# Fitting a minibinder to a Chromobacterium DUF1484 protein

How can a binder cover oily side chains without stranding the polar groups beside them? That is the problem at this mostly helical site on a DUF1484 domain-containing protein from Chromobacterium. Leucines and isoleucines lie near glutamines, histidines and charged residues, which need new partners if they lose their water.

The target: MSAAVAKTQKTWLLQQMYQQIKQLRIATAGQDDAYALVKALEECYLQADENLTRGMVHLHTANQSLHAMMSLLLNCQENQQINCEQMAALLEPIRQELHAGFIQISDVM

The starting 75-residue minibinder: DEEILEKIDEIEEKIQEGIEKGEQDEELFNEMVELAKKYIEENKENPEDSPRLFRAERALGLALFYKEAFKIFFN

In silico complex, binder last:
């Protein structure tokens, strides 16, 4: 078995799942009851995929903002003073992005 | 379309370099916000471009964070 074939089959579980759903839709095109069930399954999959994608955008943004905040803190000038209110103001949008990501992902669980 | 995303990447690199030198240009954050918003608006109805939309939405969130952080760390 070639490594290229095995890698393709293992690297994208959700893409493989969607391809199987599309194949089922084709295979059931002549059976009204089965086709309706596959279409409902496809709609559930697409909704879950959108929620996961949006959730991941929120989580990625939060992670990068936190990294940017850490980089700014590590490169502060010696005379720089940042009080607790200013730190909280920077942390709040990061917290909000994390929360939004959690809600989006939790909605499909 | 790809040129907008490439320009955003260039601005992001300049911002990182400025942080290490203790220098920042507020216009870089503003330009990053505007380019990200422009890409999102022009491509929001094209679902096949989702990976590029994902990059632009990430860039917008980061640019807005930099604008807030700039007020605290540089002015």
């Amino acid at each position: 078995m070639s490594a290229a074939v095995a890698k393709t089959q293992k690297t994208w579980l959700l893409q493989q799942m969607y391809q199987q759903i599309k194949q089922l839709r084709i295979a059931t095109a002549g059976q009204d009851d089965a086709y309706a069930l596959v279409k409902a399954l496809e709609e559930c999959y697409l909704q879950a995929d959108e929620n996961l994608t949006r959730g991941m955008v929120h989580l990625h943004t939060a992670n990068q903002s936190l990294h940017a905040m850490m980089s700014l803190l590590l490169n502060c000038q010696e005379n720089q003073q940042i009080n607790c209110e200013q730190m909280a103001a920077l942390l709040e949008p990061i917290r909000q992005e994390l929360h939004a990501g959690f809600i989006q992902i939790s909605d499909v669980m | 379309d790809e040129e907008i995303l490439e320009k955003i990447d260039e601005i992001e690199e300049k911002i990182q370099e400025g942080i290490e030198k203790g220098e920042q240009d507020e216009e870089l954050f503003n330009e990053m916000v505007e380019l990200a918003k422009k890409y999102i608006e022009e491509n929001k109805e094209n679902p096949e471009d989702s990976p590029r939309l994902f990059r632009a939405e990430r860039a917008l969130g980061l640019a807005l964070f930099y604008k807030e952080a700039f007020k605290i760390f540089f002015n």

All structures and changes in binding here are computed, and none has been confirmed by measurement. Each step modifies the baseline, the best design so far, and its substitutions are kept only if it improves on that design.

## The middle of binder helix 3

Q: Is the F54A, A69L variant predicted to bind more strongly or more weakly?

A: Neither; about equal. Binder F54 lies against target M56, V57 and H60, whereas alanine only grazes target T53 and V57. Binder L69 reaches further than alanine, meeting target A68, M69, L72 and L90. Gain may offset loss, and the baseline stands.

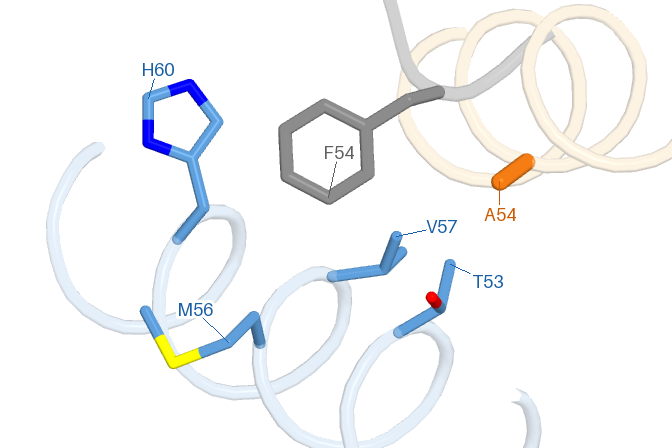
F54A near target M56, V57 and H60, with the old side chain gray, the new one orange and target residues blue. In every panel, a dashed line is a polar contact in that particular model; a bond that most other predictions lack is treated as absent in the text.

Q: If a variant with I19M, F54E and F65Y were built, would it beat the baseline?

A: Probably not; it is predicted to fall short. No reliable binding arrangement emerges. All three original residues make hydrophobic contacts, binder F65 with target M69, L90 and I94 among others. Adding a charge and a hydroxyl may disrupt that packing, but no single substitution can be blamed.

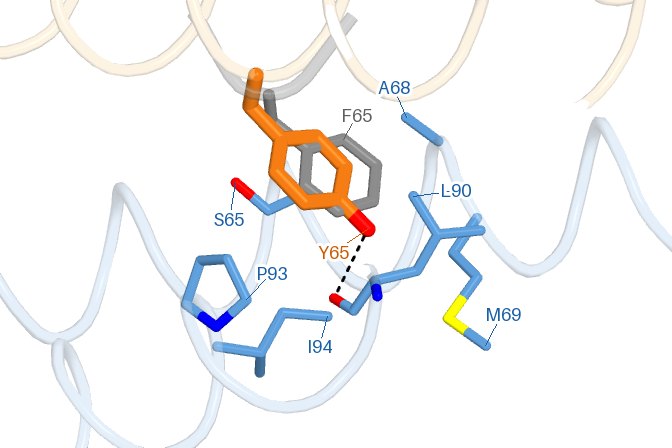
F65Y beside target M69, L90 and I94.

Q: How would you describe the impact of R58A with F65H on binding?

A: Positive, the model predicts, and both carry forward. Binder H65 keeps much of phenylalanine's packing and adds a hydrogen bond to the backbone of target L90. Alanine gives up arginine's bond to target Q64. The binder shifts, its E12 now bonding to target H60 and Q64, and its Q16 to target H67. Either substitution could drive the gain.

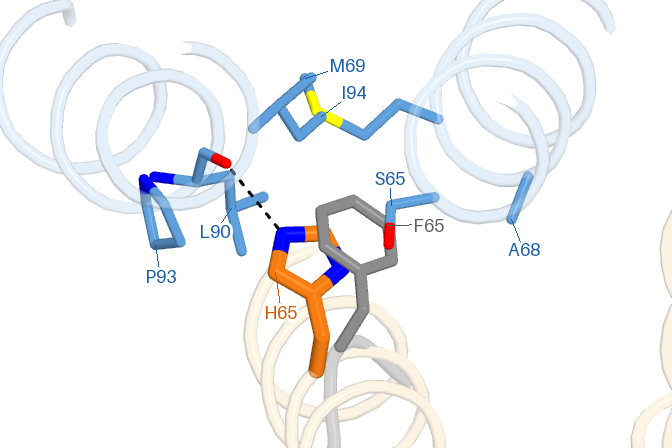
F65H among target S65, L90, P93 and I94.

Q: Do E12M, F54V and A69G make predicted binding stronger or weaker?

A: Much weaker, with no dependable fit. Methionine cannot replace binder E12's hydrogen bonds, valine offers less surface to target R54, V57 and H58, and glycine removes the methyl against target L90. Valine and glycine also suit helices poorly, so several causes are plausible.

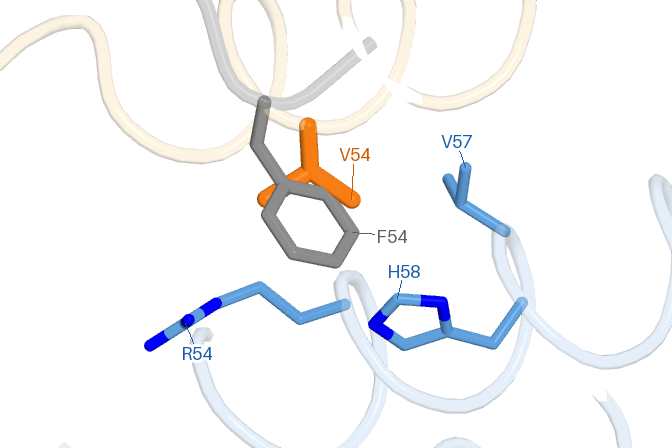
F54V facing target R54, V57 and H58.

## Binder helix 1 and its surroundings

Q: Would a design carrying E20R and Q24Y outdo the baseline?

A: Probably not; they come out even in the prediction. Binder Y24, in a loop, hydrogen-bonds to target S71 and covers target L72, which glutamine hardly reaches. Arginine, however, loses binder E20's bond to target H67. The effects may cancel, and neither is kept.

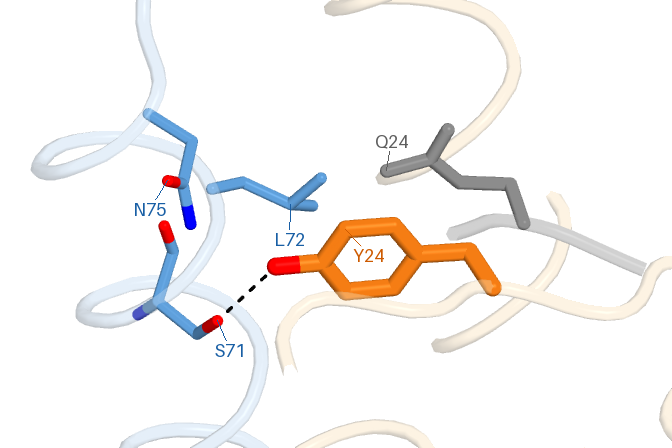
Q24Y near target S71, L72 and N75.

Q: What impact do D9R and L62Y have on binding?

A: Negligible, by the computation. Binder D9 only brushes target A4, and arginine finds no lasting partner. Binder Y62 retains leucine's contacts with target Q64 and S65 but loses target T61, so the larger ring seems to add little.

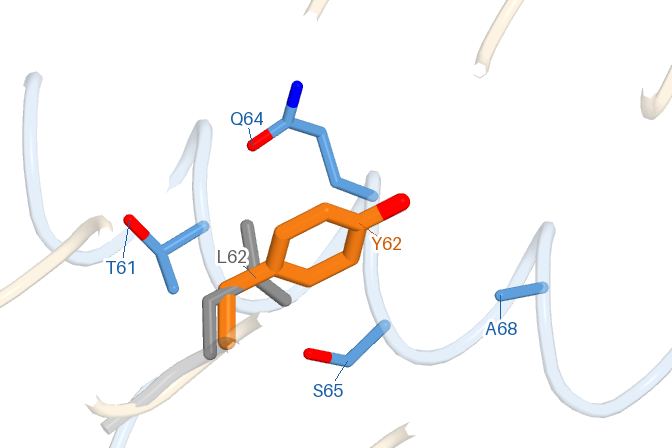
L62Y alongside target T61, Q64 and S65.

Q: Which word fits the predicted binding of I19D, stronger or weaker?

A: Weaker, by a wide margin. Binder I19 rests on target A68, and with aspartate the model finds no convincing complex. This lone substitution gives a clear lesson: the likely cost is pushing a charge, stripped of water, against a nonpolar surface.

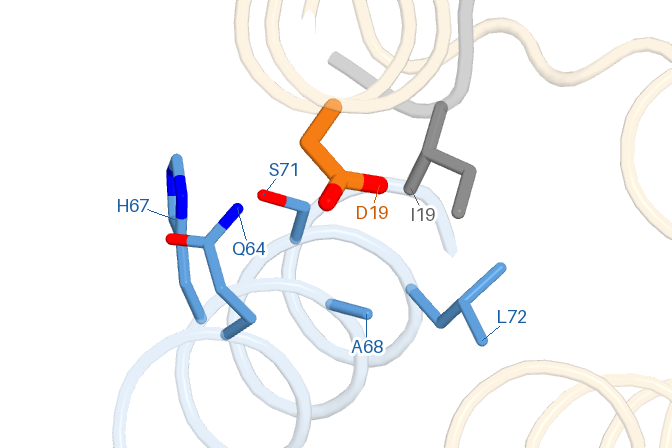
I19D, overlaid on the baseline's pose, near target A68, S71 and L72.

Q: Suppose we build E12P with A58S; does it beat the baseline?

A: Probably not; it is predicted to fall far short. Binder S58 gains a hydrogen bond to target T61, but proline loses binder E12's bonds to target H60 and Q64. Lacking a backbone NH, proline may also distort helix 1.

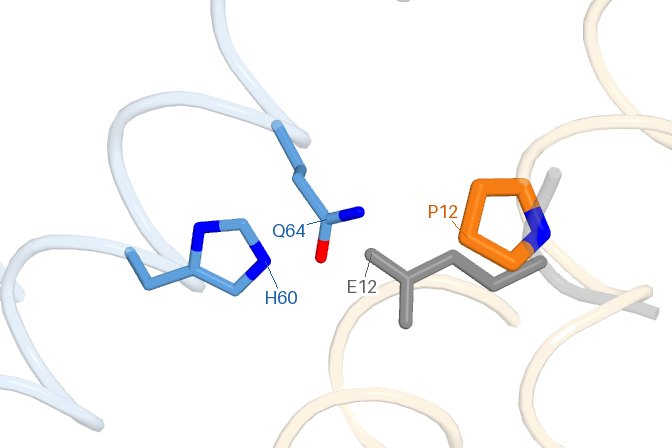
E12P opposite target H60 and Q64.

Q: How would you describe the effect of Q16L with H65I?

A: Strongly negative for predicted binding, with no trustworthy pose. Binder Q16 bonds to target H67, and binder H65 to the backbone of target L90. Neither new side chain can form hydrogen bonds, which suggests that oily bulk is no substitute at one or both positions.

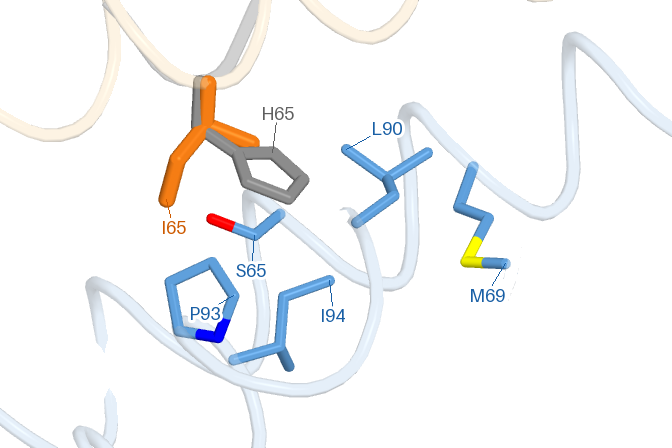
H65I near target M69, L90 and I94.

## The ends of binder helix 3

Q: With E12N, R55Y and I72V, is predicted binding stronger or weaker?

A: Stronger, and all three join the baseline. Binder Y55 lies against target A3, K7 and V57, where arginine only skimmed the valine. Binder N12 keeps the bond to target Q64, though not to H60, and binder V72 still meets target Q86 and L90. The new packing may help, but the credit cannot be divided.

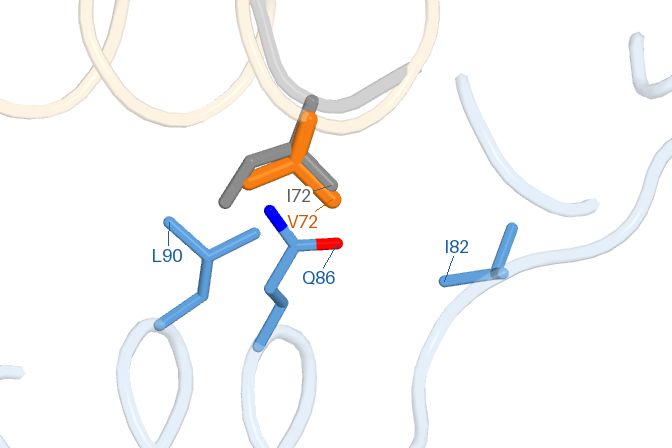
I72V beside target I82, Q86 and L90.

Q: Would the E20V, F73Y variant bind better than the baseline?

A: Probably not; the prediction is far worse and yields no credible arrangement. Valine cannot keep binder E20's bond to target H67. Binder F73 nestles among target L72, L73, C76, I82 and M87, where a hydroxyl might be crowded or left unpaired. Either could be responsible.

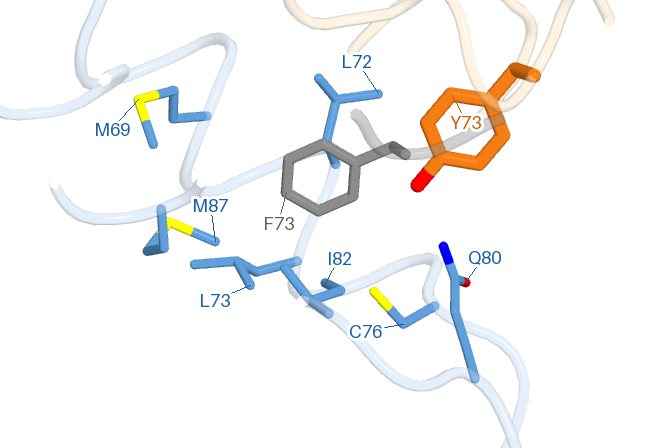
F73Y, overlaid on the baseline's pose, among target L73, C76, I82 and M87.

Q: What is the impact of E13D together with P51E?

A: Positive for predicted binding, so both are kept. Binder D13 has no steady partner, binder E51 only grazes target E50 and T53, and binder S50 loses its bond to target R54. The contacts do not explain this gain.

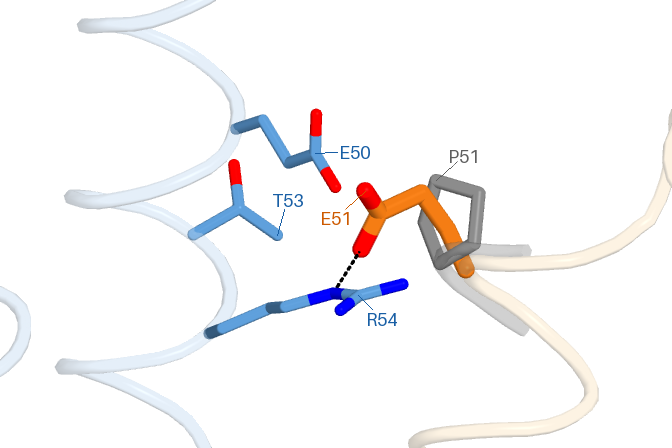
P51E near target E50, T53 and R54.

Q: Stronger or weaker: how is the L53E, A58Y variant expected to bind?

A: Far weaker. Binder Y58 reaches target V57, H58 and E97, even bonding to the histidine, while alanine made only glancing contact. Binder position 53 has no steady target contact either way. Perhaps tyrosine is too bulky, or losing leucine unsettles the binder's fold; added contacts alone guarantee nothing.

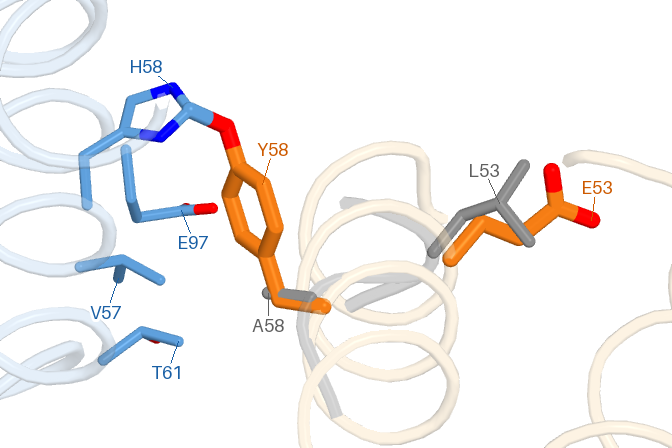
A58Y and L53E, with target V57, H58, T61 and E97.

## The polar edges of the interface

Q: If built, would N12Y with S50Q surpass the baseline?

A: Probably not; it is predicted to trail badly. Tyrosine trades binder N12's bond to target Q64 for faint touches, and binder Q50 loses serine's slight contact with target R54. Binder Q16, I19 and E20 also lose contacts, suggesting that the ring dislodges helix 1.

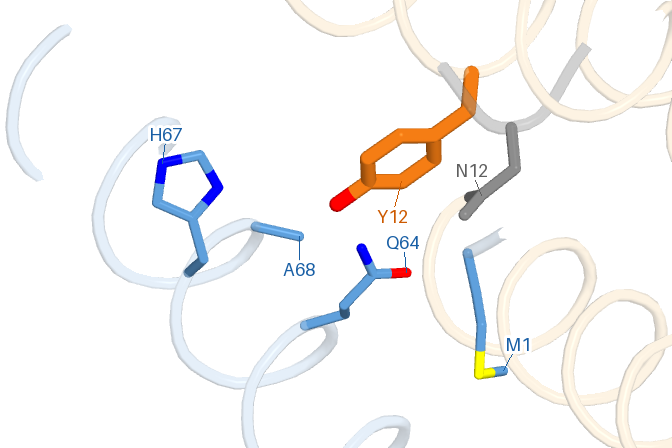
N12Y near target Q64, H67 and A68.

Q: How would you rate the impact of E51L with V72I?

A: Negative, according to the model. Binder L51 settles against target T53 and R54, and binder I72 meets target Q86 and L90 just as valine does. Binder F73, however, loses target M87, perhaps nudged by its larger neighbor.

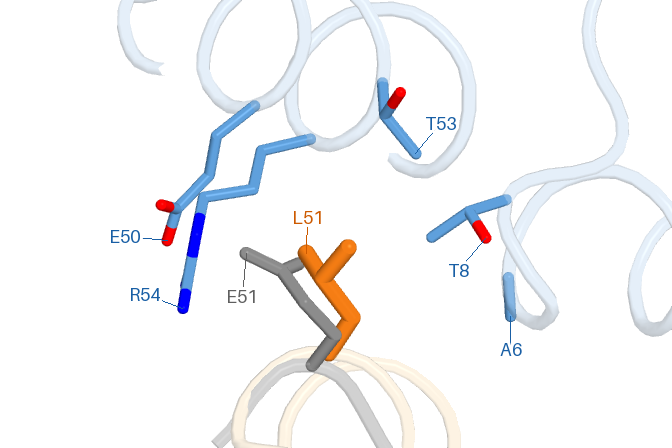
E51L beside target T53 and R54.

Q: Does E51L paired with L64Q give stronger or weaker predicted binding?

A: Neither; about equal, so the baseline stays. Binder L51 again packs against target T53 and R54, and now E50 too, while binder position 64 has no lasting contact before or after. This points to V72I as the previous step's liability, unless L64Q is compensating here.

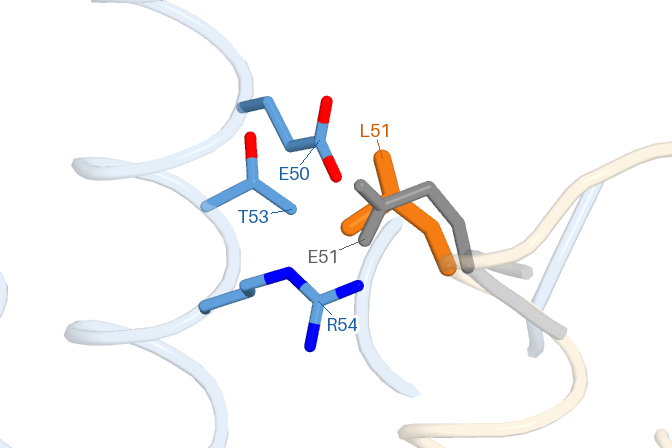
E51L facing target E50, T53 and R54.

Q: Would a G61R variant beat the baseline?

A: Most likely, yes, the model predicts, and it is kept. Glycine offers no side chain, whereas binder R61 forms a salt bridge with target E97, although binder L62 loses target T61. The substitution stands alone, so the gain is its own, probably from charge pairing and perhaps a steadier helix.

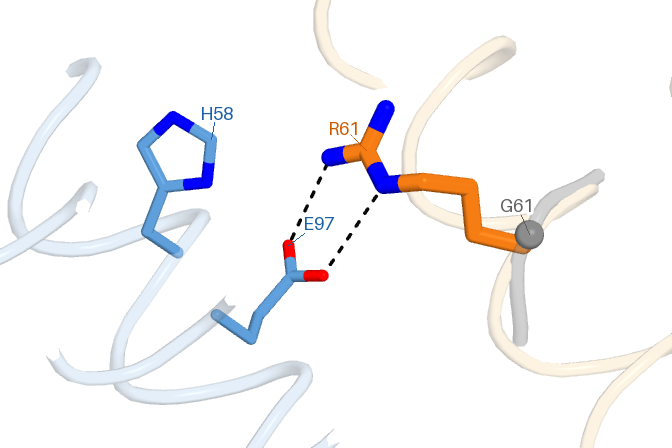
G61R with target H58 and E97.

## The interface as a whole

The best design carries E12N, E13D, P51E, R55Y, R58A, G61R, F65H and I72V. It is predicted to bind far better than the start, with a confidently modelled interface.

Its sequence: DEEILEKIDEINDKIQEGIEKGEQDEELFNEMVELAKKYIEENKENPEDSERLFYAEAALRLALHYKEAFKVFFN

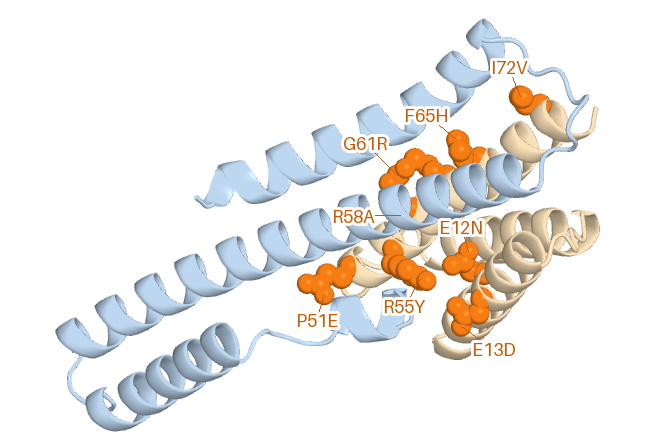
The final complex, with the target pale blue, the binder pale orange and side chains that differ from the start as orange spheres.

The predictions favor hydrophobic packing bordered by well-matched polar partners. Binder I19 covers target A68, S71 and L72, while binder F73 sits among target L73, C76, I82 and M87. Binder H65 combines packing with a hydrogen bond to the backbone of target L90. Binder Q16 and E20 supply polar partners for target H67, and binder R61 a positive charge for target E97.

With less certainty, since these positions changed in groups, the predictions favor aromatic rings at binder positions 54 and 55, a compact polar residue at 12, alanine at 58 and valine at 72. The clearest thing to avoid is aspartate at binder position 19. They also caution against proline in helix 1, tyrosine at binder positions 12, 58, 65 or 73, and trading hydrogen-bonding side chains for purely oily ones.